# Reshaping a nanobody against a DUF4298 protein

Our starting design was a nanobody modelled against a largely helical patch of a DUF4298 domain-containing protein from Tissierellia.

Target: MSDARERMEKAKETYAEVVKDNEQLRTTVSFLREAAARLEPLAQYYFEEWLEDLTDLEETEYENEIMNEDAIYTEIADQYELMKQILLIAAKYINDERSY

Starting nanobody: EVQLVESGGGLVQPGGSLRLSCAASGRIDSTYLVGWFRQAPGKGRELVASIFTLNDRTYYPDSVEGRFTISRDNAKRMVYLQMNSLRAEDTAVYYCAAVIKDSSGRASLYWGQGTQVTVSS

Here is the predicted structure of the unmutated complex.
């Protein structure tokens, strides 16, 4: 009788944390969509216009941090790698956590 | 010492075709972006094609869209520009340019020396 109460009270504490985690997960899903949507125009600028703009501006006094040859590419490549990691985490969750 | 060398330019009649090649040499870790530029006498350089190497997405300005095609062969370290339906206004020196990360781990913009394309009857 008291063991059942102790077990359920402990589970309730975990339940409360899981409720908070799920709220954060809903926010994270929205953020992933928004982040991908924001990156797309930067990527489009990179392969459509950036190279020409870089060559036009290199011989001027204009300075901008995205003229650095690693700057835009690194962010595009980093997001792609992070999305692969997120996909792997989600895939493992679905496959590994179904053994309940 | 990364180097880019263009080839395949020449004289062609209107409506004709040419294929330009850009060969890369040196210690290359990765290539981020490759573009073809052209410069006619008395004019600025203009981009006519680019390829983003992460996913092979391509871009062409309206002036050449449907007529020019950029492609690459990663194993051969080659980038190509197929130019079809050539017109007199395509006459220019064509340059390949590439953003390349060399073995030092830093990316830089490299240029070839150019190849002349002349479209004339």
């Amino acid at each position: 009788m008291s063991d059942a109460r102790e077990r359920m009270e402990k589970a309730k504490e975990t339940y409360a944390e899981v409720v908070k985690d799920n709220e954060q997960l809903r926010t994270t899903v929205s953020f992933l969509r928004e982040a991908a949507a924001r990156l797309e125009p930067l990527a489009q600028y990179y392969f459509e216009e950036w190279l020409e703009d870089l060559t036009d501006l290199e011989e001027t006094e204009y300075e901008n941090e995205i003229m650095n040859e690693d700057a835009i590419y690194t962010e595009i490549a980093d997001q792609y790698e992070l999305m692969k990691q997120i996909l792997l985490i989600a895939a493992k969750y679905i496959n590994d956590e179904r053994s309940y | 010492e990364v180097q880019l060398v263009e080839s395949g330019g020449g004289l062609v009649q209107p409506g004709g075709s040419l294929r330009l090649s850009c060969a890369a040499s040196g210690r290359i870790d990765s290539t981020y972006l490759v573009g073809w530029f052209r410069q006619a006498p008395g004019k600025g350089r203009e981009l006519v094609a680019s390829i983003f190497t992460l996913n092979d997405r391509t871009y062409y300005p309206d002036s050449v869209e449907g007529r020019f095609t950029i492609s690459r062969d990663n194993a051969k370290r080659m980038v190509y520009l197929q130019m079809n339906s050539l017109r007199a206004e395509d006459t220019a020196v064509y340059y390949c340019a590439a953003v390349i990360k060399d073995s030092s781990g830093r990316a830089s913009l490299y240029w070839g020396q150019g190849t002349q394309v002349t479209v004339s009857s």

Numbering is sequential along each chain, with no antibody scheme. All structures and binding effects here were computed, and none was measured.

The binder's Leu33 and Phe52 sat among the target's aromatics, sharing Tyr46 and Phe47. Its framework residues Phe37, Leu47 and Trp111 covered target Leu51, Glu52 and Thr55, while CDR3 reached Glu69 and Asp70. This design was our first reference, the running best against which each mutant was compared.

## 1. L33F+L109F

L33F+L109F was predicted to reduce affinity sharply. Binder Leu33 had nestled against target Tyr46, Phe47, Trp50 and Leu51, and Leu109 against Leu51. The mutant could not be placed reliably, perhaps because a rigid ring crowded one of these sites.

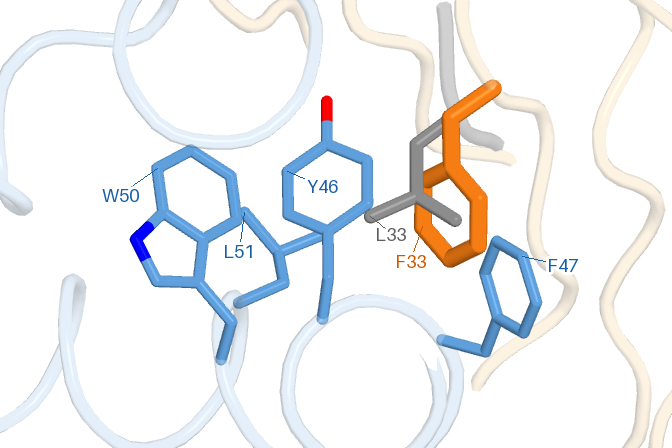
L33F beside target Tyr46, Phe47, Trp50 and Leu51, with the old side chain gray, the new one orange and target residues blue. These views use one predicted model apiece and draw its polar contacts as dashes; only those that persist from model to model count as bonds in the text.

## 2. G35D+S108D

Next came G35D+S108D, which appeared in the model to impair binding severely. Binder Gly35 had grazed target Leu51, and Ser108 had grazed Glu69. No dependable complex emerged. Carboxylates would plausibly suit neither a greasy neighbor nor an acidic one.

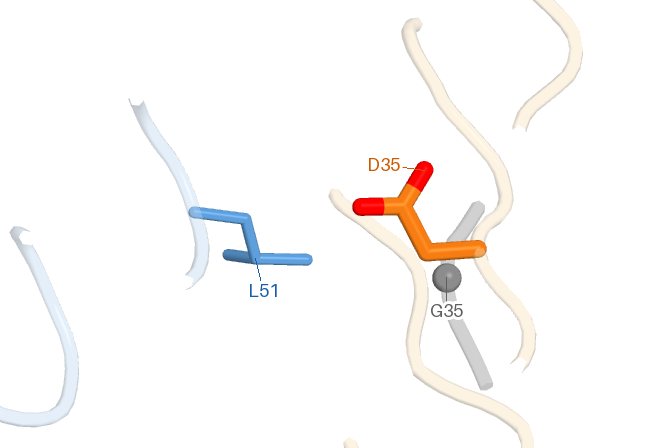
G35D beside target Leu51.

## 3. G35L+S108V

With G35L+S108V, predicted recognition was far poorer than in the reference. Hydrophobic side chains near target Leu51 and Glu69 also left the pose uncertain, so limited room may have mattered as well as charge.

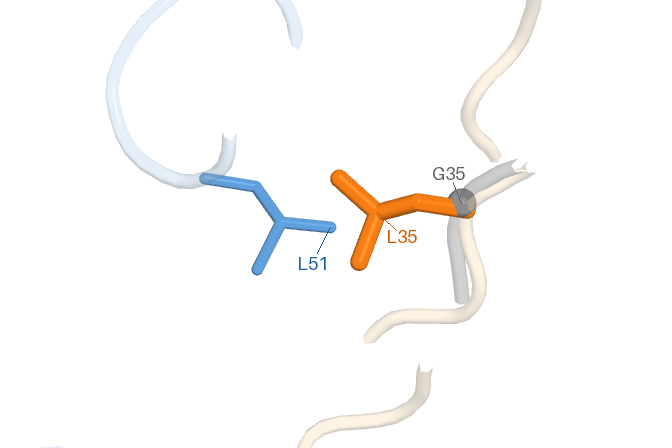
G35L near target Leu51, with the mutant laid onto the reference pose.

## 4. L54F+R57M+V99I

L54F+R57M+V99I came out of the calculation as affinity-enhancing. In CDR2, Leu54 had packed only against target Tyr80, whereas Phe54 also reached Tyr73, Ile76 and Ala77. Met57 kept the contact with target Phe47 but gave up arginine's salt bridge to Glu40. In CDR3, Ile99 added target Leu51 to Trp50 and Glu69, while binder Leu109 loosened from Leu51.

Broader hydrophobic packing probably outweighed the losses, though we could not credit any single mutation. All three went into the new reference.

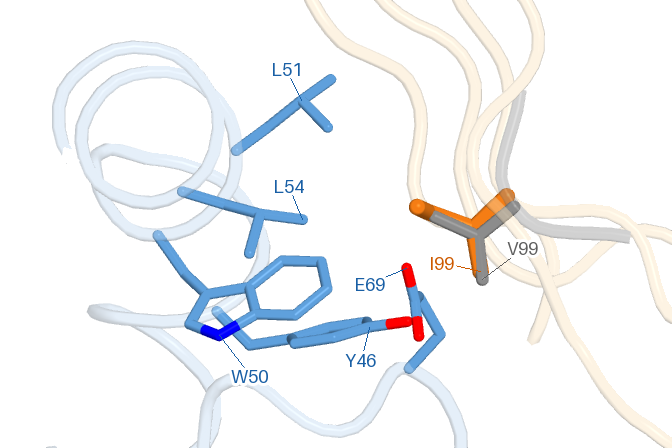
V99I among target Tyr46, Trp50, Leu51, Leu54 and Glu69.

## 5. Y32S+Y59R

With Y32S+Y59R, predicted binding weakened greatly. Binder Tyr32 had hydrogen-bonded to target Asp70 and packed against Tyr73, while Tyr59 had rested on Phe47 and Glu48. The mutant found no settled pose, suggesting that at least one ring mattered.

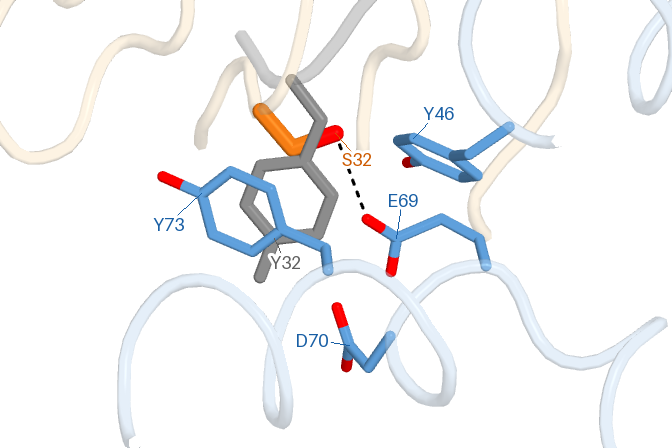
Y32S near target Tyr46, Glu69, Asp70 and Tyr73.

## 6. F54W+R106K+A107I

When F54W+R106K+A107I went in, computed affinity fell steeply. Binder Phe54 had lain along the target's Tyr73 to Tyr80 stretch, Arg106 had brushed Asp70, and Ala107 had packed on Glu69 with its backbone bonded to Asp70. No trustworthy pose remained, possibly because tryptophan or isoleucine was too bulky.

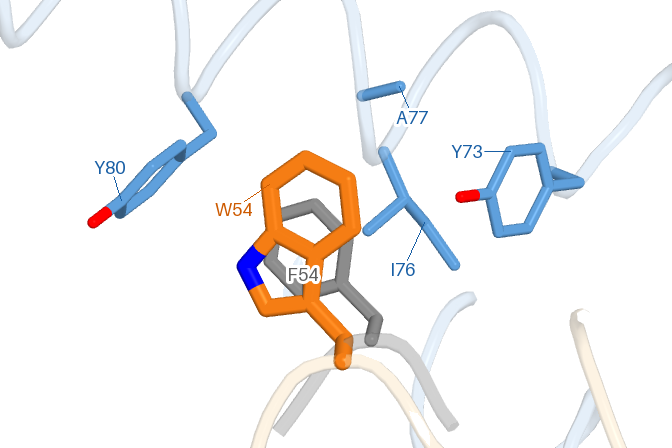
F54W beside target Tyr73, Ile76, Ala77 and Tyr80.

## 7. F52I+A107S

F52I+A107S was a strongly affinity-reducing change in the prediction. Ile52 kept target Tyr46, Phe47 and Tyr73 but missed Ile76, and binder Leu33 slipped off Phe47. Ser107 still met target Glu69 and hydrogen-bonded to Asp70. The thinner packing hinted that a flat ring filled position 52 better.

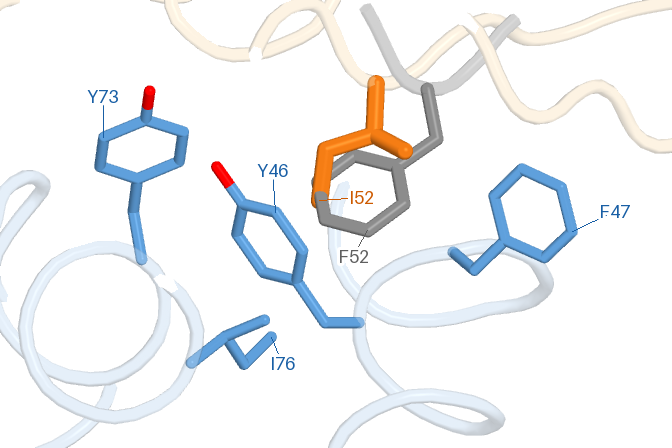
F52I among target Tyr46, Phe47, Tyr73 and Ile76.

## 8. F52L+F54W+A107E

We then modelled F52L+F54W+A107E, which seemed to damage binding badly. No reliable pose told us why, but each mutation was suspect. Leucine removed the ring spanning target Phe47 and Tyr73, tryptophan added bulk near Tyr80, and glutamate brought negative charge toward Glu69 and Asp70.

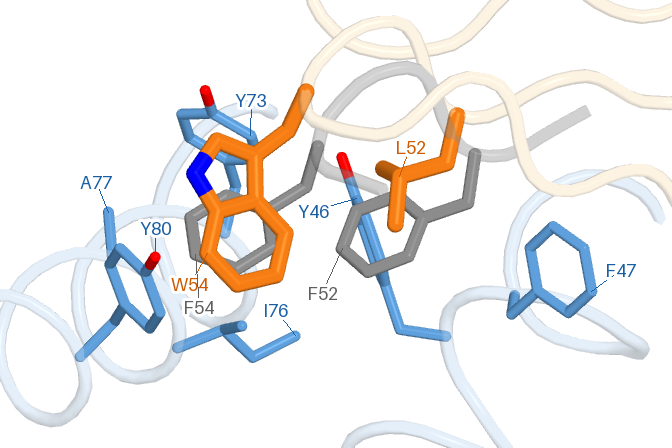
F52L and F54W near target Tyr46, Phe47, Tyr73, Ile76, Ala77 and Tyr80.

## 9. F54T+Y59H+I99N

In F54T+Y59H+I99N, computed recognition lagged far behind the reference. The original side chains had covered target Tyr80, Phe47 and Trp50, respectively. Their smaller or more polar replacements presumably buried these aromatics less well, although the complex was too uncertain to show it.

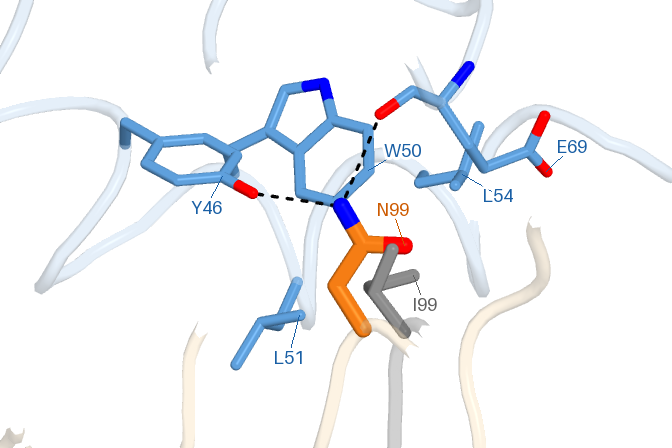
I99N near target Tyr46, Trp50, Leu51, Leu54 and Glu69.

## 10. I28T+Y32R+L33A

I28T+Y32R+L33A was predicted to be strongly affinity-lowering. Binder position 28 made no lasting contact either way. Arg32 formed a salt bridge with target Asp70 and kept Tyr73, but Ala33 lost all of leucine's packing.

The disturbance spread: binder Phe52 traded target Tyr73 and Ile76 for Trp50, and Ser50 lost its hydrogen bond to the Phe47 backbone. A salt bridge apparently could not make up for a hollowed hydrophobic center.

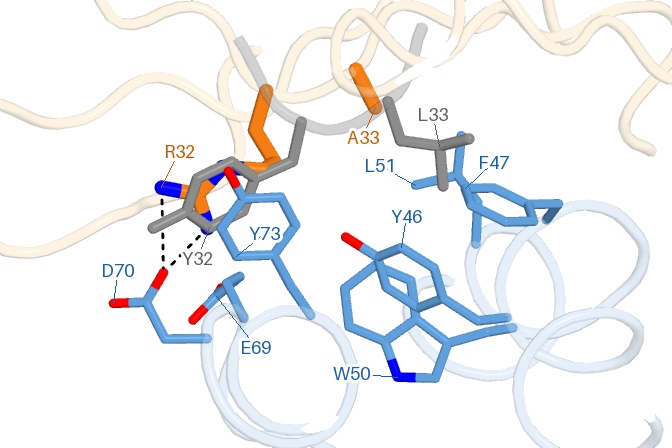
Y32R and L33A near target Tyr46, Phe47, Trp50, Leu51, Glu69, Asp70 and Tyr73.

## 11. Y59F+L109P

With Y59F+L109P, modelled binding dropped markedly, and no clear pose survived. Phenylalanine removed only a hydroxyl from the ring on target Phe47 and Glu48. Leu109 had merely skimmed the target around Leu51, Thr55 and Glu69, but proline restricts the backbone and may have distorted CDR3.

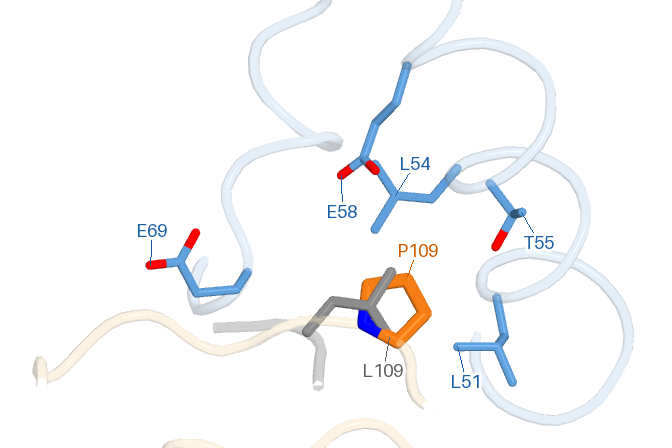
L109P near target Leu51, Leu54, Thr55, Glu58 and Glu69.

## 12. D29E+R106H

On introducing D29E+R106H, we saw predicted affinity rise. Binder position 29 had no stable target contact before or after, and His106 only brushed Asp70, as arginine had. The contacts did not explain the gain. Both mutations joined the reference.

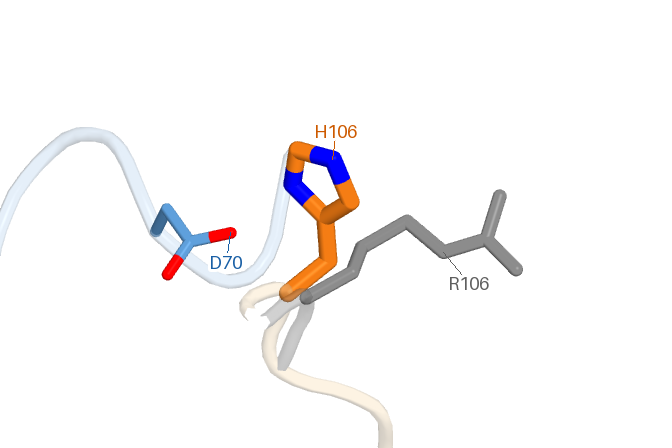
R106H beside target Asp70.

## 13. S50G+S108T

S50G+S108T was computed to cause a large loss of affinity, with no convincing pose. Glycine removed the hydroxyl that had bonded to the backbone of target Phe47, and threonine added a branch near Glu69. Either could have been responsible.

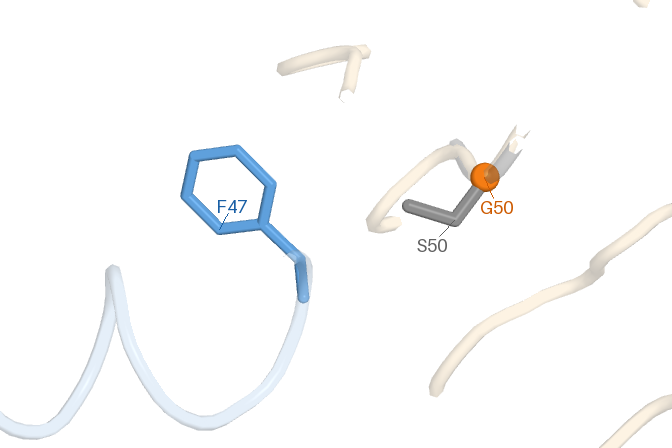
S50G near target Phe47, with the mutant laid onto the reference pose.

## 14. G35V+A107S

The model of G35V+A107S suggested impaired binding. Val35 packed against target Leu51, as binder Leu109 now did again, and binder Arg45 gained a hydrogen bond to Thr55. Ser107 bonded to target Asp70 but lost alanine's packing on Glu69. The added contacts were evidently no guarantee of a better fit.

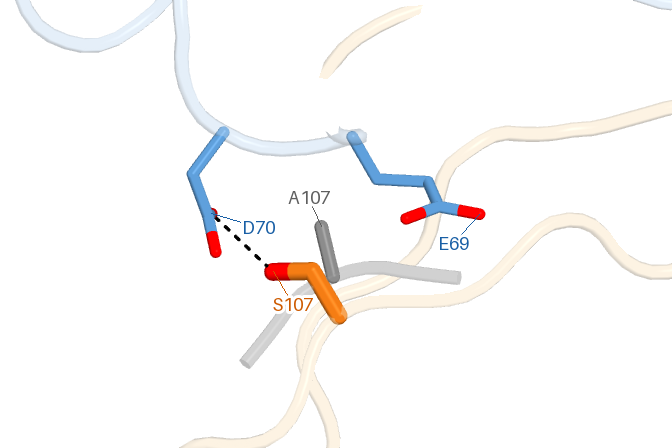
A107S beside target Glu69 and Asp70.

## 15. I99D+H106R

For I99D+H106R, expected recognition was much poorer than in the reference. Asp99 hydrogen-bonded to target Tyr46 and kept Trp50 and Glu69, but lost Leu51. Arg106 made no lasting contact. Binder Phe54 lost target Ala77, and Ala107 packed on Asp70 without its backbone bond. A carboxylate between Trp50 and acidic Glu69 was probably costly, though the mutant also undid part of an earlier favorable pair.

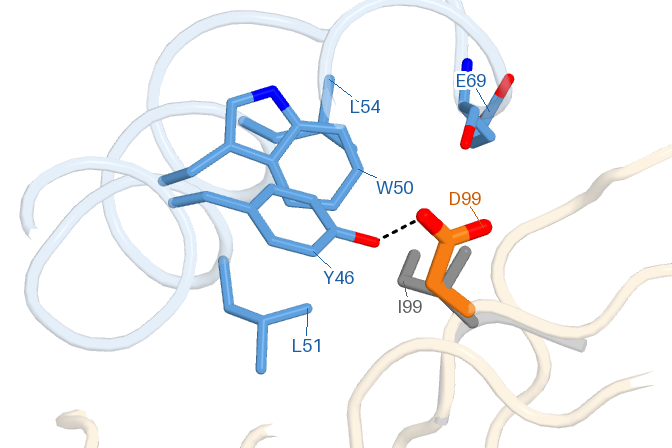
I99D among target Tyr46, Trp50, Leu51, Leu54 and Glu69.

## 16. S50T+Y59F

S50T+Y59F was rated affinity-enhancing by the prediction. Thr50 preserved the hydrogen bond to the backbone of target Phe47, Phe59 stayed on Phe47 and Glu48, and binder Phe37 gained Thr55. Slightly greasier side chains may have seated the same interface more snugly. Both were carried forward, and the tolerance of Phe59 here pointed toward proline as the trouble in mutant 11.

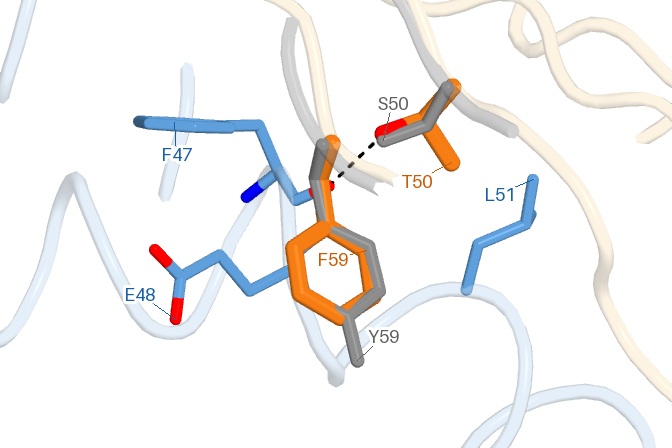
Y59F and S50T near target Phe47, Glu48 and Leu51.

## 17. F59Y+A107E+L109E

With F59Y+A107E+L109E, predicted binding weakened drastically, and the pose became unreliable. Tyrosine had already sat on target Phe47 in earlier references, so suspicion fell on the glutamates, which the target's Glu58, Glu69 and Asp70 could repel.

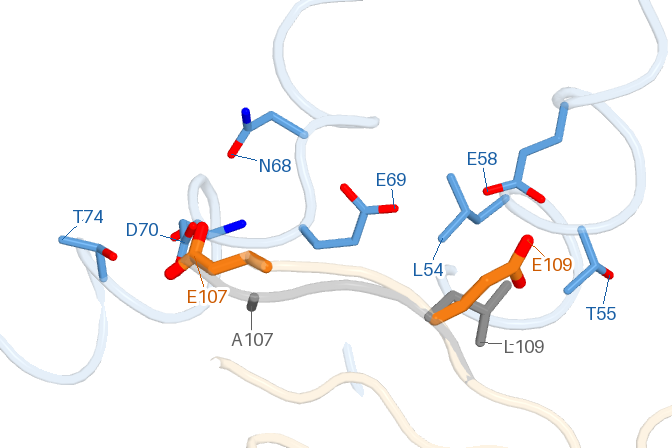
L109E and A107E near target Leu54, Thr55, Glu58, Asn68, Glu69, Asp70 and Thr74, with the mutant laid onto the reference pose.

## What this target wants

The best design was mutant 16, carrying D29E+S50T+L54F+R57M+Y59F+V99I+R106H. Its predicted binding was far better than the start's, with moderate confidence in the interface.

Final nanobody: EVQLVESGGGLVQPGGSLRLSCAASGRIESTYLVGWFRQAPGKGRELVATIFTFNDMTFYPDSVEGRFTISRDNAKRMVYLQMNSLRAEDTAVYYCAAIIKDSSGHASLYWGQGTQVTVSS

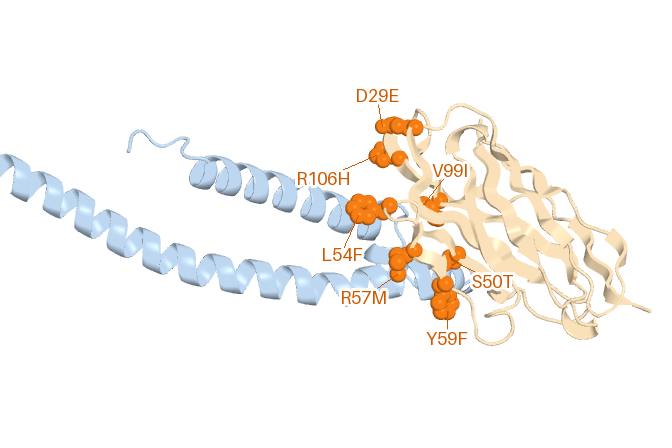
The whole final complex, with the target pale blue, the binder pale orange and side chains differing from the start as orange spheres.

The predictions favored well-fitted hydrophobic cover for the target's aromatics. On the binder, that meant Leu33 and Ile99 against Trp50 and Leu51, Phe52 between Phe47 and Tyr73, Phe54 toward Tyr80, and Met57 and Phe59 on Phe47. Framework Phe37, Leu47 and Trp111 completed the surface.

The favored designs also kept hydrogen bonds from a small hydroxyl side chain at binder position 50 to the target's Phe47 backbone, and from Tyr32 and the Ala107 backbone to target Asp70.

Because mutations came in groups, the warnings apply to combinations. The predictions disfavored those that enlarged binder Gly35, Ala107 or Ser108, resized Leu33, removed the ring at 52, or put tryptophan at 54, polar residues at 99 or proline at 109. Every mutant that added an acid to CDR3, facing target Glu69 and Asp70, was predicted to bind far worse.